The target was Toxin Doc from Novipirellula.

Target sequence: MIDGILLLAVDDILESHAFQIRAYGGDDGLRDAGLLESAIAQPQASFGGDFLHVFPFEMAAAYLFHLVMNHPFVDGNKRVGLEAALIFLEINEVAIEATDEELVQLVLDTTSSKVTKQDIANFFESHHVSTD

Starting minibinder sequence: SPEEEARARYKYLVALLHHGIRLAEIALEYEGGGDPELLEALLEEAVEHVESLADPEVFERAYAEVAAR

Folding the sequences together gives this model.
Amino acid sequence: MIDGILLLAVDDILESHAFQIRAYGGDDGLRDAGLLESAIAQPQASFGGDFLHVFPFEMAAAYLFHLVMNHPFVDGNKRVGLEAALIFLEINEVAIEATDEELVQLVLDTTSSKVTKQDIANFFESHHVSTD
Amino acid sequence: SPEEEARARYKYLVALLHHGIRLAEIALEYEGGGDPELLEALLEEAVEHVESLADPEVFERAYAEVAAR
Repeated sequence: MIDGILLLAVDDILESHAFQIRAYGGDDGLRDAGLLESAIAQPQASFGGDFLHVFPFEMAAAYLFHLVMNHPFVDGNKRVGLEAALIFLEINEVAIEATDEELVQLVLDTTSSKVTKQDIANFFESHHVSTD
Repeated sequence: SPEEEARARYKYLVALLHHGIRLAEIALEYEGGGDPELLEALLEEAVEHVESLADPEVFERAYAEVAAR
């Protein structure tokens, strides 16, 4: 936890990945531990004492974007990237409502470079619902 | 503190089960055609793996919370 923000550690992402591989299949291999560590460092990255990604939506987008694009696992990078973003939002009390189709399209657009990291943040923000 | 760490772990467990199950089901629907019974069994095994790593009482509460949604 940094400044009251709950962040995901390497072990959290490894557990999320193991879940997805068990549930859908695929190779459970980690291709590059350094790429994994680099990806999960991005949401909390700072310069001059300021976060580079605004809480919560830019931080969530950083999880999805960097896990997908760094491709640290043999299989399951898309699922883990999206799951990490959604877990991060939920554990920080940020509710998102999006259809299965919208989430699939978001991930596909991310991997094909059709959306920027800011576009992903805007997606999450536009699907944010108030918790009444 | 131990209490803050336990609460964070509970929140993580609830979120893992909630989004993990949903995203696995999305992957089964959109990425591959398979035998629905096999896919359900695999998902059950994934949930049991999470259960084996958690305190049983904590897991039951987390799973019940997810099911209530």

Every structure and outcome here was computed rather than measured, with each effect judged by comparing predicted interfaces.

## Step 1: Position 20

The change G20→Q, in the binder's first helix, ranked about level with the starting design, which remained the running best. The glycine backbone had hydrogen-bonded to target Q20 and E83. Glutamine kept a bond to E83 and rested against target F19, but the bond to target Q20 disappeared. Other contacts came and went along the helix, so gains and losses may have cancelled.

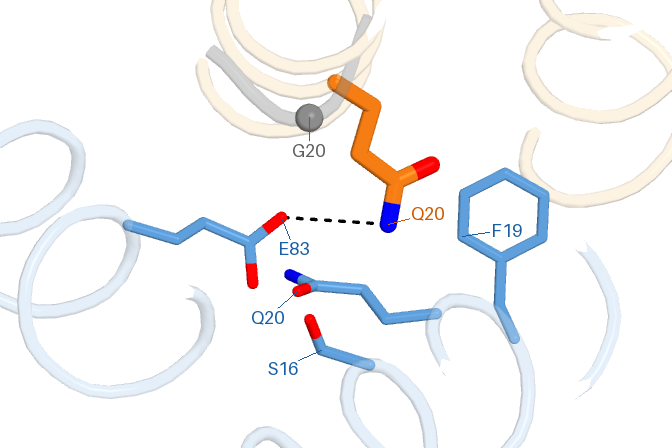
G20→Q is shown with the old side chain in gray, the new one in orange, and target S16, F19, Q20 and E83 in blue. In every panel, a dashed line is a polar contact in that particular model; the text counts only contacts that most of the models share.

## Step 2: Position 14

V14→M, also in the first helix, came out far behind in the prediction. Valine and the longer methionine both only grazed target E90. Farther away, binder A8 lost target L6 and binder A46 lost target R22 and A23, although other contacts formed. The local contacts did not explain so large a drop.

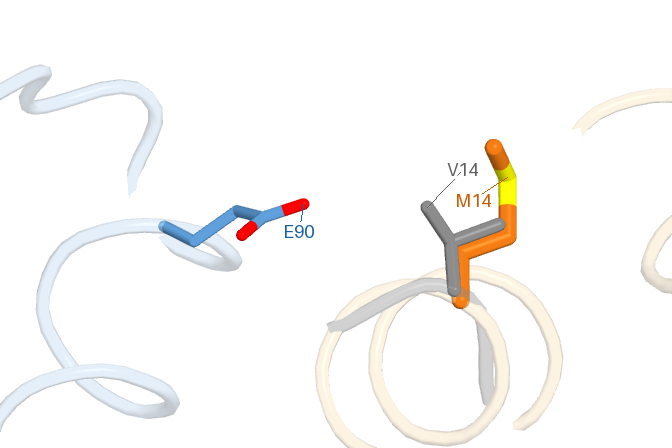
V14→M is shown beside target E90.

## Step 3: Position 49

In the second helix, H49→K left the ranking essentially unchanged and was not kept. Histidine had lain against target R22 and hydrogen-bonded to it. Lysine preserved the packing but gave up the bond and put a positive charge near the arginine, which suggested that this hydrogen bond contributed little.

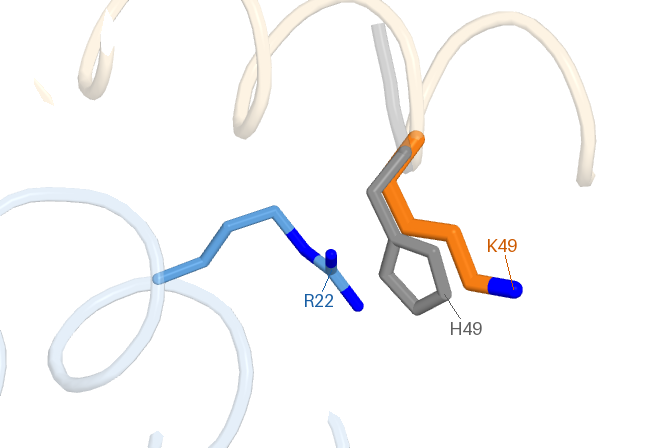
H49→K is shown with target R22.

## Step 4: Position 50

V50→I performed about as well in silico as the running best, which stayed in place. This second-helix valine had touched the ring of target F19. Isoleucine, one carbon larger, held that hydrophobic contact and also reached target E15. There appeared to be room for the extra carbon but little reward for it.

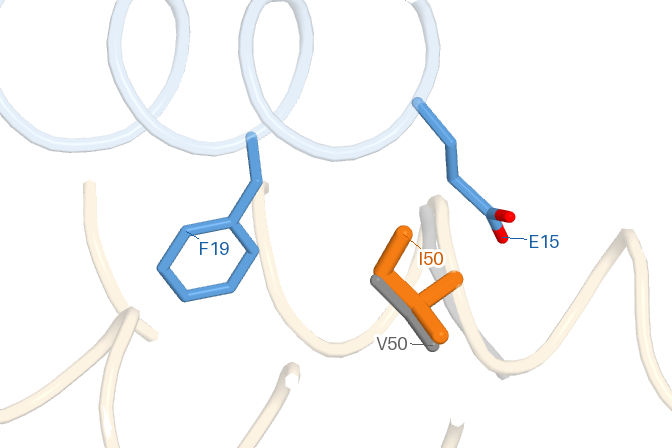
V50→I appears alongside target E15 and F19.

## Step 5: Position 26

With I26→E, the design ranked far lower. Isoleucine had extended from the first helix to lie against target D100. The variant could not be placed reliably on the target, so its contacts were unknown. Repulsion between the new glutamate and D100 was a plausible cause, especially since binder E29 already held a negative charge nearby.

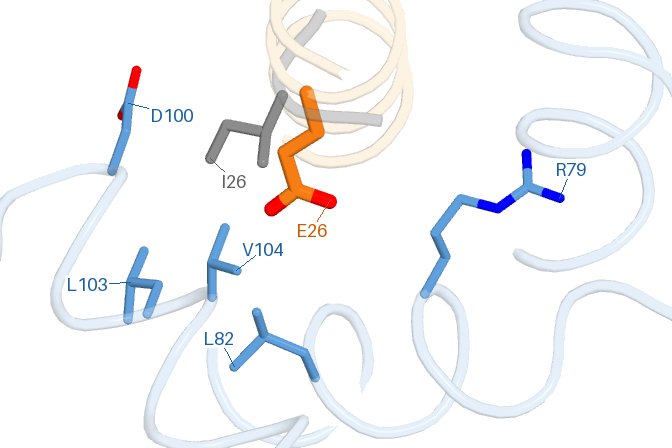
The I26→E variant is laid onto the earlier design's pose, with target R79, L82, D100, L103 and V104.

## Step 6: Position 32

G32→D, in the loop between the binder's helices, made no appreciable difference to the prediction and was set aside. The glycine backbone had formed a hydrogen bond with target Y24, whereas aspartate had no lasting contact with the target. That loop bond therefore seemed dispensable.

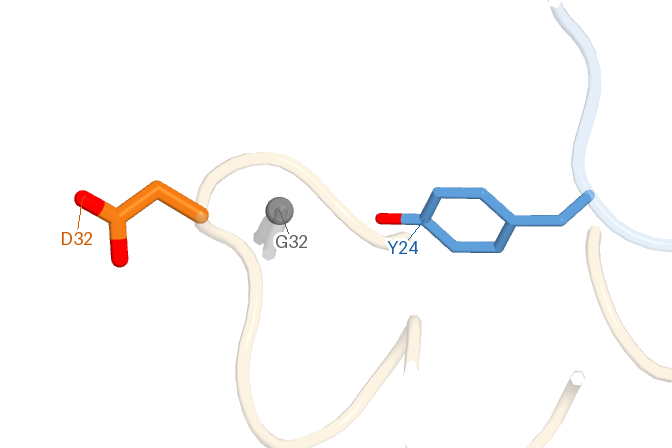
G32→D is drawn with target Y24.

## Step 7: Position 41

A41→R outperformed the starting design in silico and became the running best. Neither alanine nor arginine at this second-helix position touched the target consistently, though binder Y30 gained packing against target E101. Arginine might have offset some of the negative charge on the glutamate-rich binder, which faced an acidic target, but the contacts did not establish a cause.

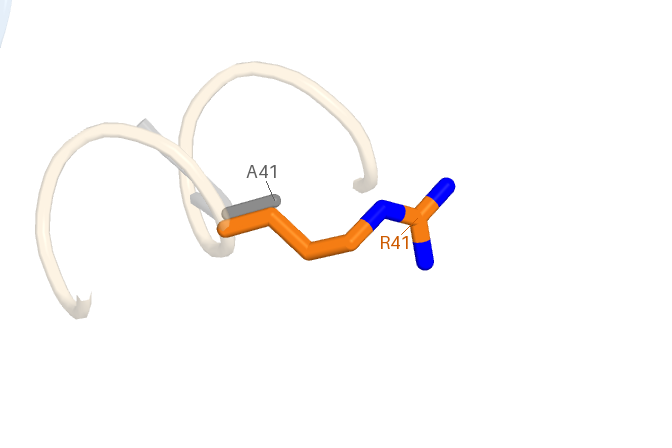
A41→R is shown with no target residue near enough to be drawn.

## Step 8: Position 9

Added to the design carrying R41, R9→H ranked about the same and was not carried forward. In the running best, this first-helix arginine formed a salt bridge with target E15. The shorter, largely neutral histidine made no persistent contact. Binder L53 also lost E15, while binder L39 met target Y24. The salt bridge was apparently not essential, as is often true of charge pairs that compete with water.

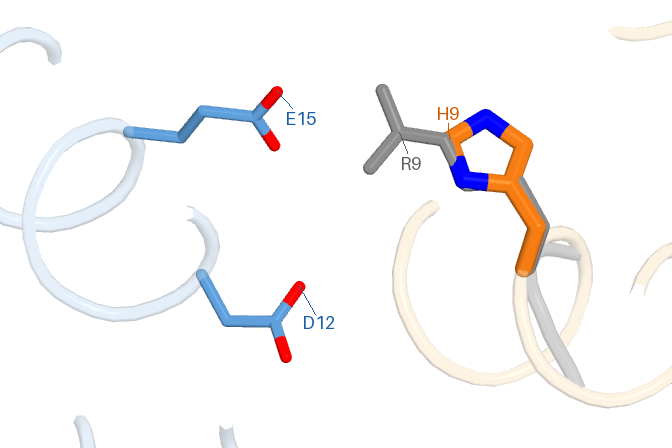
R9→H is shown with target D12 and E15.

## Step 9: Position 46

A46→F was predicted to diminish binding sharply. The small alanine in the second helix had nestled against target F19, R22 and A23, and phenylalanine retained only F19. Binder E31 gained a salt bridge with target R79, but binder Y12 lost its packing with target E15, and binder L16 lost target S16 and I87. The ring was probably too large for the site and disturbed the seating of the first helix as well.

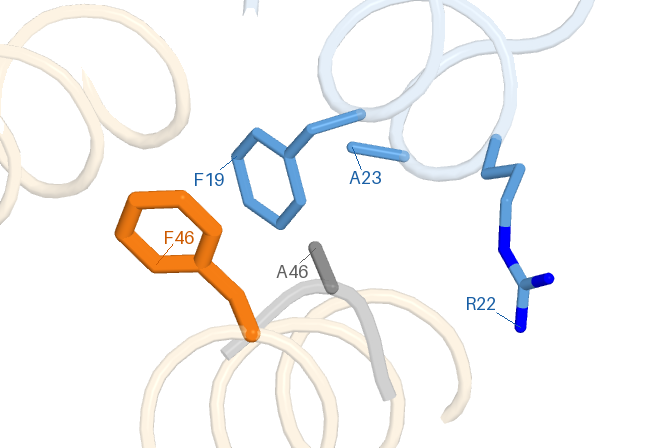
A46→F appears with target F19, R22 and A23.

## Step 10: Position 46

A46→Y ranked far worse than the running best. Tyrosine kept alanine's contact with target F19 but not those with target R22 and A23. A salt bridge formed between binder E45 and target R22, while binder L43, Y30 and E31 lost their packing with target F19, E101 and Y24, respectively. Bulk again seemed the likely problem, and a new charge pair did not make up for it.

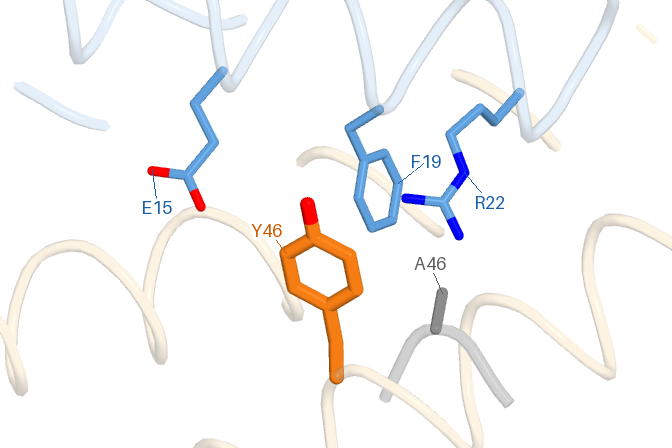
A46→Y is shown with target E15, F19 and R22, the old binder laid onto the new pose.

## Step 11: Position 47

The prediction hardly distinguished V47→I from the running best, so valine stayed. Both branched hydrophobic side chains leaned on target F19 from the second helix. As at binder position 50, an extra carbon beside this ring was tolerated without any evident benefit.

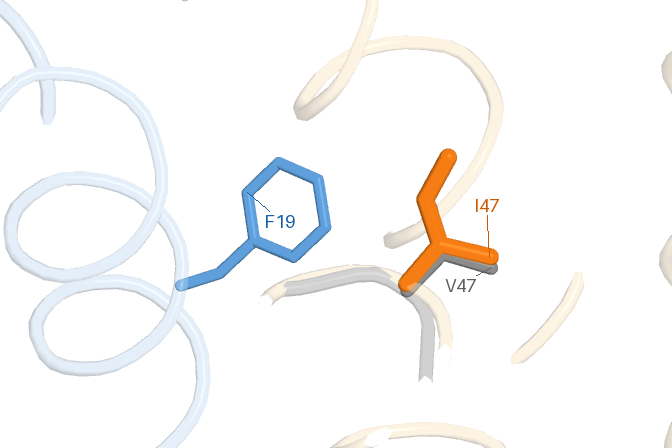
V47→I is drawn beside target F19.

## Step 12: Position 26

I26→F underperformed in silico. Where isoleucine had touched target D100, phenylalanine spread across target D100, E101 and V104. However, binder Y30 lost V104, and binder H19 no longer packed against target E90. The ring may have taken over surface that Y30 already covered well, showing how a residue can gain contacts at a neighbor's expense.

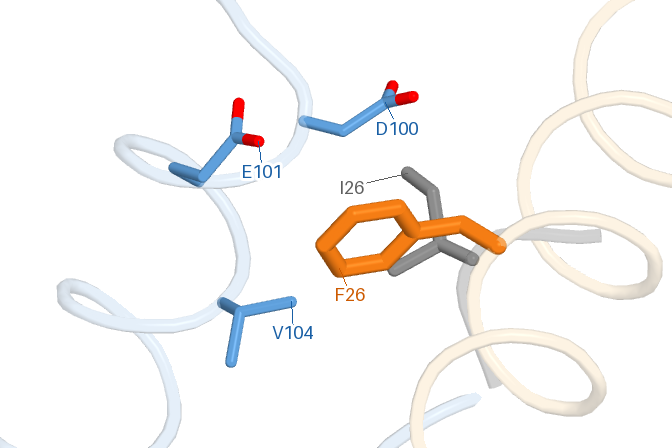
I26→F is shown with target D100, E101 and V104.

## Step 13: Position 24

The first-helix change A24→N came out behind in the prediction. Alanine had only brushed target Q20 and A23. Asparagine pressed against A23 and hydrogen-bonded to its backbone, while binder H19 lost its packing with target E90. An amide must shed water to enter an interface, and the new bond may not have repaid that cost.

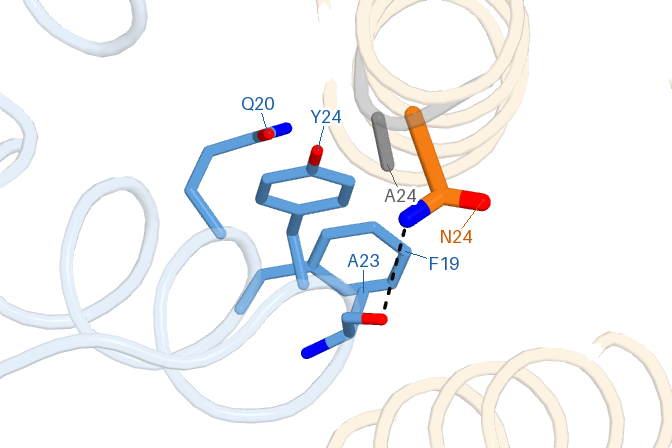
A24→N appears with target F19, Q20, A23 and Y24.

## Step 14: Position 15

A15→Y ranked much lower than the running best. This first-helix alanine had sat against target I87 and E90, and tyrosine extended the contact to target I91. At the same time, binder K11 lost I91 and binder H18 lost its hydrogen bond to E90. The large ring probably crowded a patch where a methyl group already fitted closely.

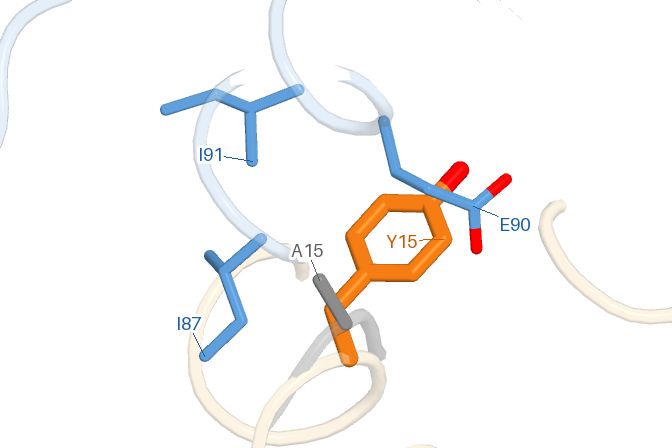
A15→Y is drawn with target I87, E90 and I91.

## Step 15: Position 46

A46→D underperformed by a wide margin in silico. Aspartate could in principle have paired with target R22, but it only skimmed that residue and target F19, and alanine's contact with target A23 was gone. Binder Y30 also lost its hydrogen bond and packing with target E101, and binder H19 its packing with target E90. Together with the aromatic variants, this suggested that the site needed a side chain both small and nonpolar.

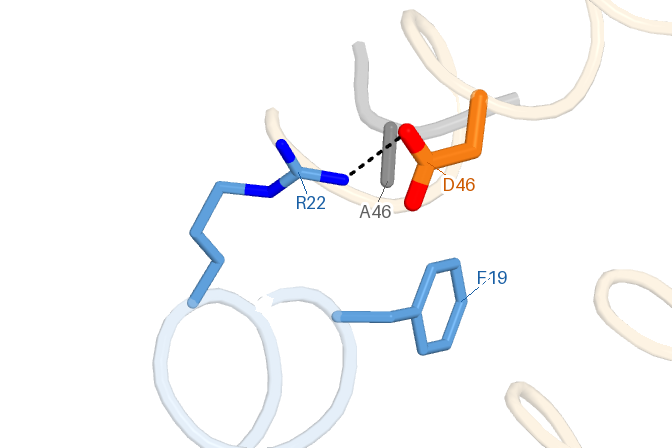
A46→D is shown with target F19 and R22, the old binder laid onto the new pose.

## Step 16: Position 18

H18→S came out neither ahead nor behind in the prediction, and histidine was retained. It had hydrogen-bonded to target E90 from the first helix, whereas the shorter serine had no stable target contact. Binder H19 lost its packing with E90, and binder L43 picked up target A23. The bond from H18 seemed either minor or easily compensated.

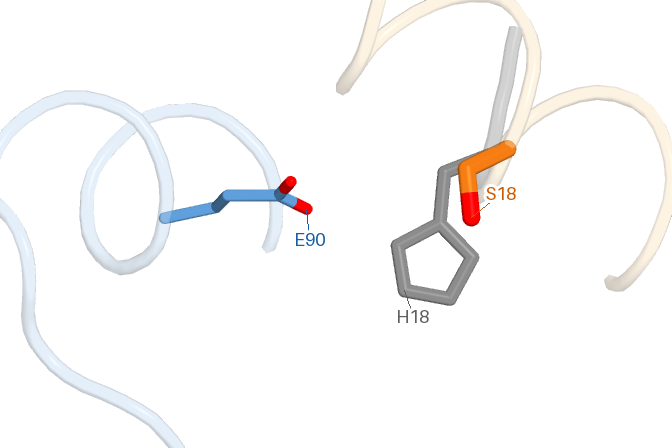
H18→S appears beside target E90.

## Step 17: Position 42

L42→R was predicted to boost binding, and it joined R41 in the running best. Leucine had rested on target A23 from the second helix. Arginine preserved that packing and added a hydrogen bond to the backbone of target Y24. The backbone of binder A27 also bonded to Y24 and binder L43 reached A23, although binder H19 and L53 lost packing with target E90 and E15, respectively. Arginine probably suited the site because its hydrocarbon stem could stand in for leucine while its polar tip reached the backbone at the end of a target helix.

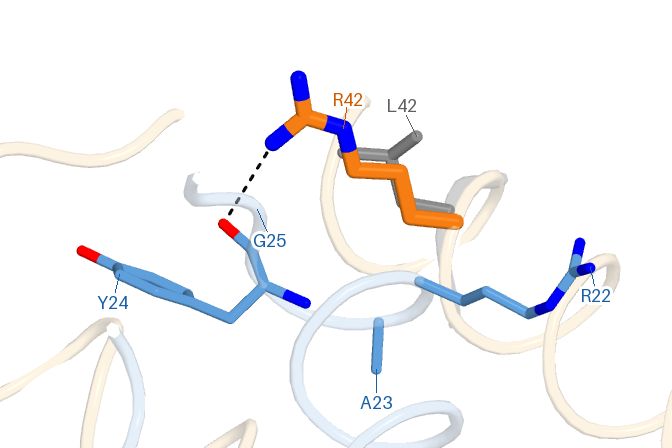
L42→R is shown with target R22, A23, Y24 and G25.

## Step 18: Position 20

G20→P put the design far behind the running best in the prediction. Proline touched target F19 and E83, but glycine's backbone hydrogen bonds to target Q20 and E83 vanished. Binder A27 lost its bond to target Y24, and binder Y12 and L43 lost target E15 and A23, respectively. Since glutamine had been tolerated here, size alone was an unlikely cause. More probably, proline's rigid ring and missing amide hydrogen distorted the first helix.

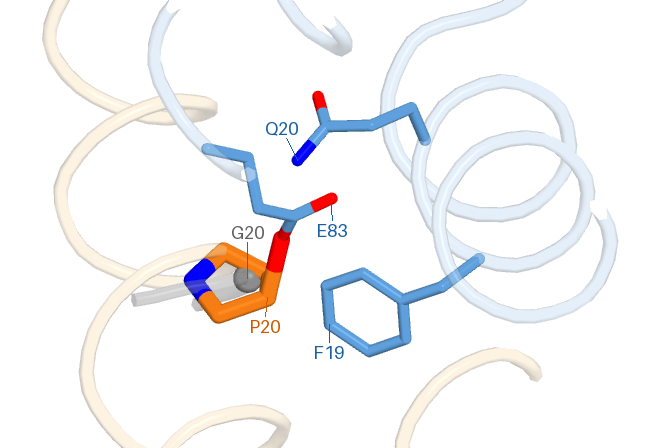
G20→P is drawn with target F19, Q20 and E83.

## What the predictions favored

The best design overall carried A41→R/L42→R. It ranked higher than the starting design, and its interface was predicted with confidence.

Final sequence: SPEEEARARYKYLVALLHHGIRLAEIALEYEGGGDPELLERRLEEAVEHVESLADPEVFERAYAEVAAR

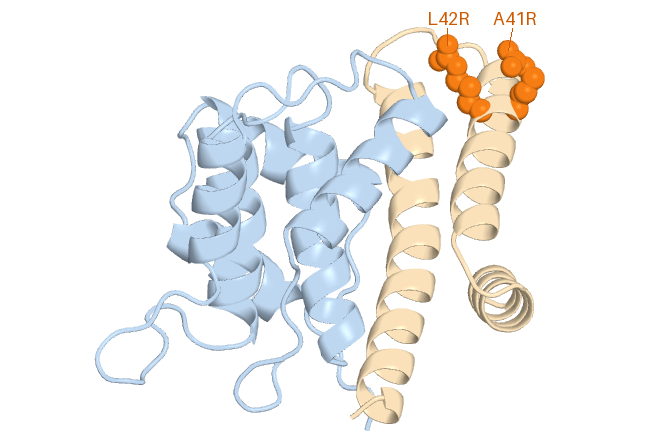
The whole final complex is shown with the target in pale blue, the binder in pale orange, and the side chains of A41→R/L42→R as orange spheres.

In the modelled complex, the binder's first helix carried much of the interface. Its Y12, A15, L16 and H19 gathered around target I87, its L23 lay against target L82 and E83, and its I26 and Y30 covered target D100, E101 and V104. Binder K11 and R22 formed salt bridges with target E93 and D100. Of these binder residues, only A15 and I26 were varied, so the roles of the others rested on the structure alone. From the second helix, binder L43, A46, V47 and V50 surrounded target F19.

The predictions favored small, nonpolar alanine at binder positions 15, 24 and 46, and isoleucine over an acidic or aromatic residue at 26. Valine and isoleucine served about equally at 47 and 50. Arginine was preferred at 42, where it combined packing with a bond to the target backbone, and at 41, for less clear reasons. The polar contacts from binder positions 9, 18, 32 and 49 could each be given up at little predicted cost.

The predictions argued against aromatic bulk at binder positions 15 and 46, negative charge at 26 and 46, asparagine at 24, methionine at 14 and proline at 20. Overall, they favored a binder with intact helices, small side chains where those helices lay closest to the target, and new polar contacts that preserved the packing around them.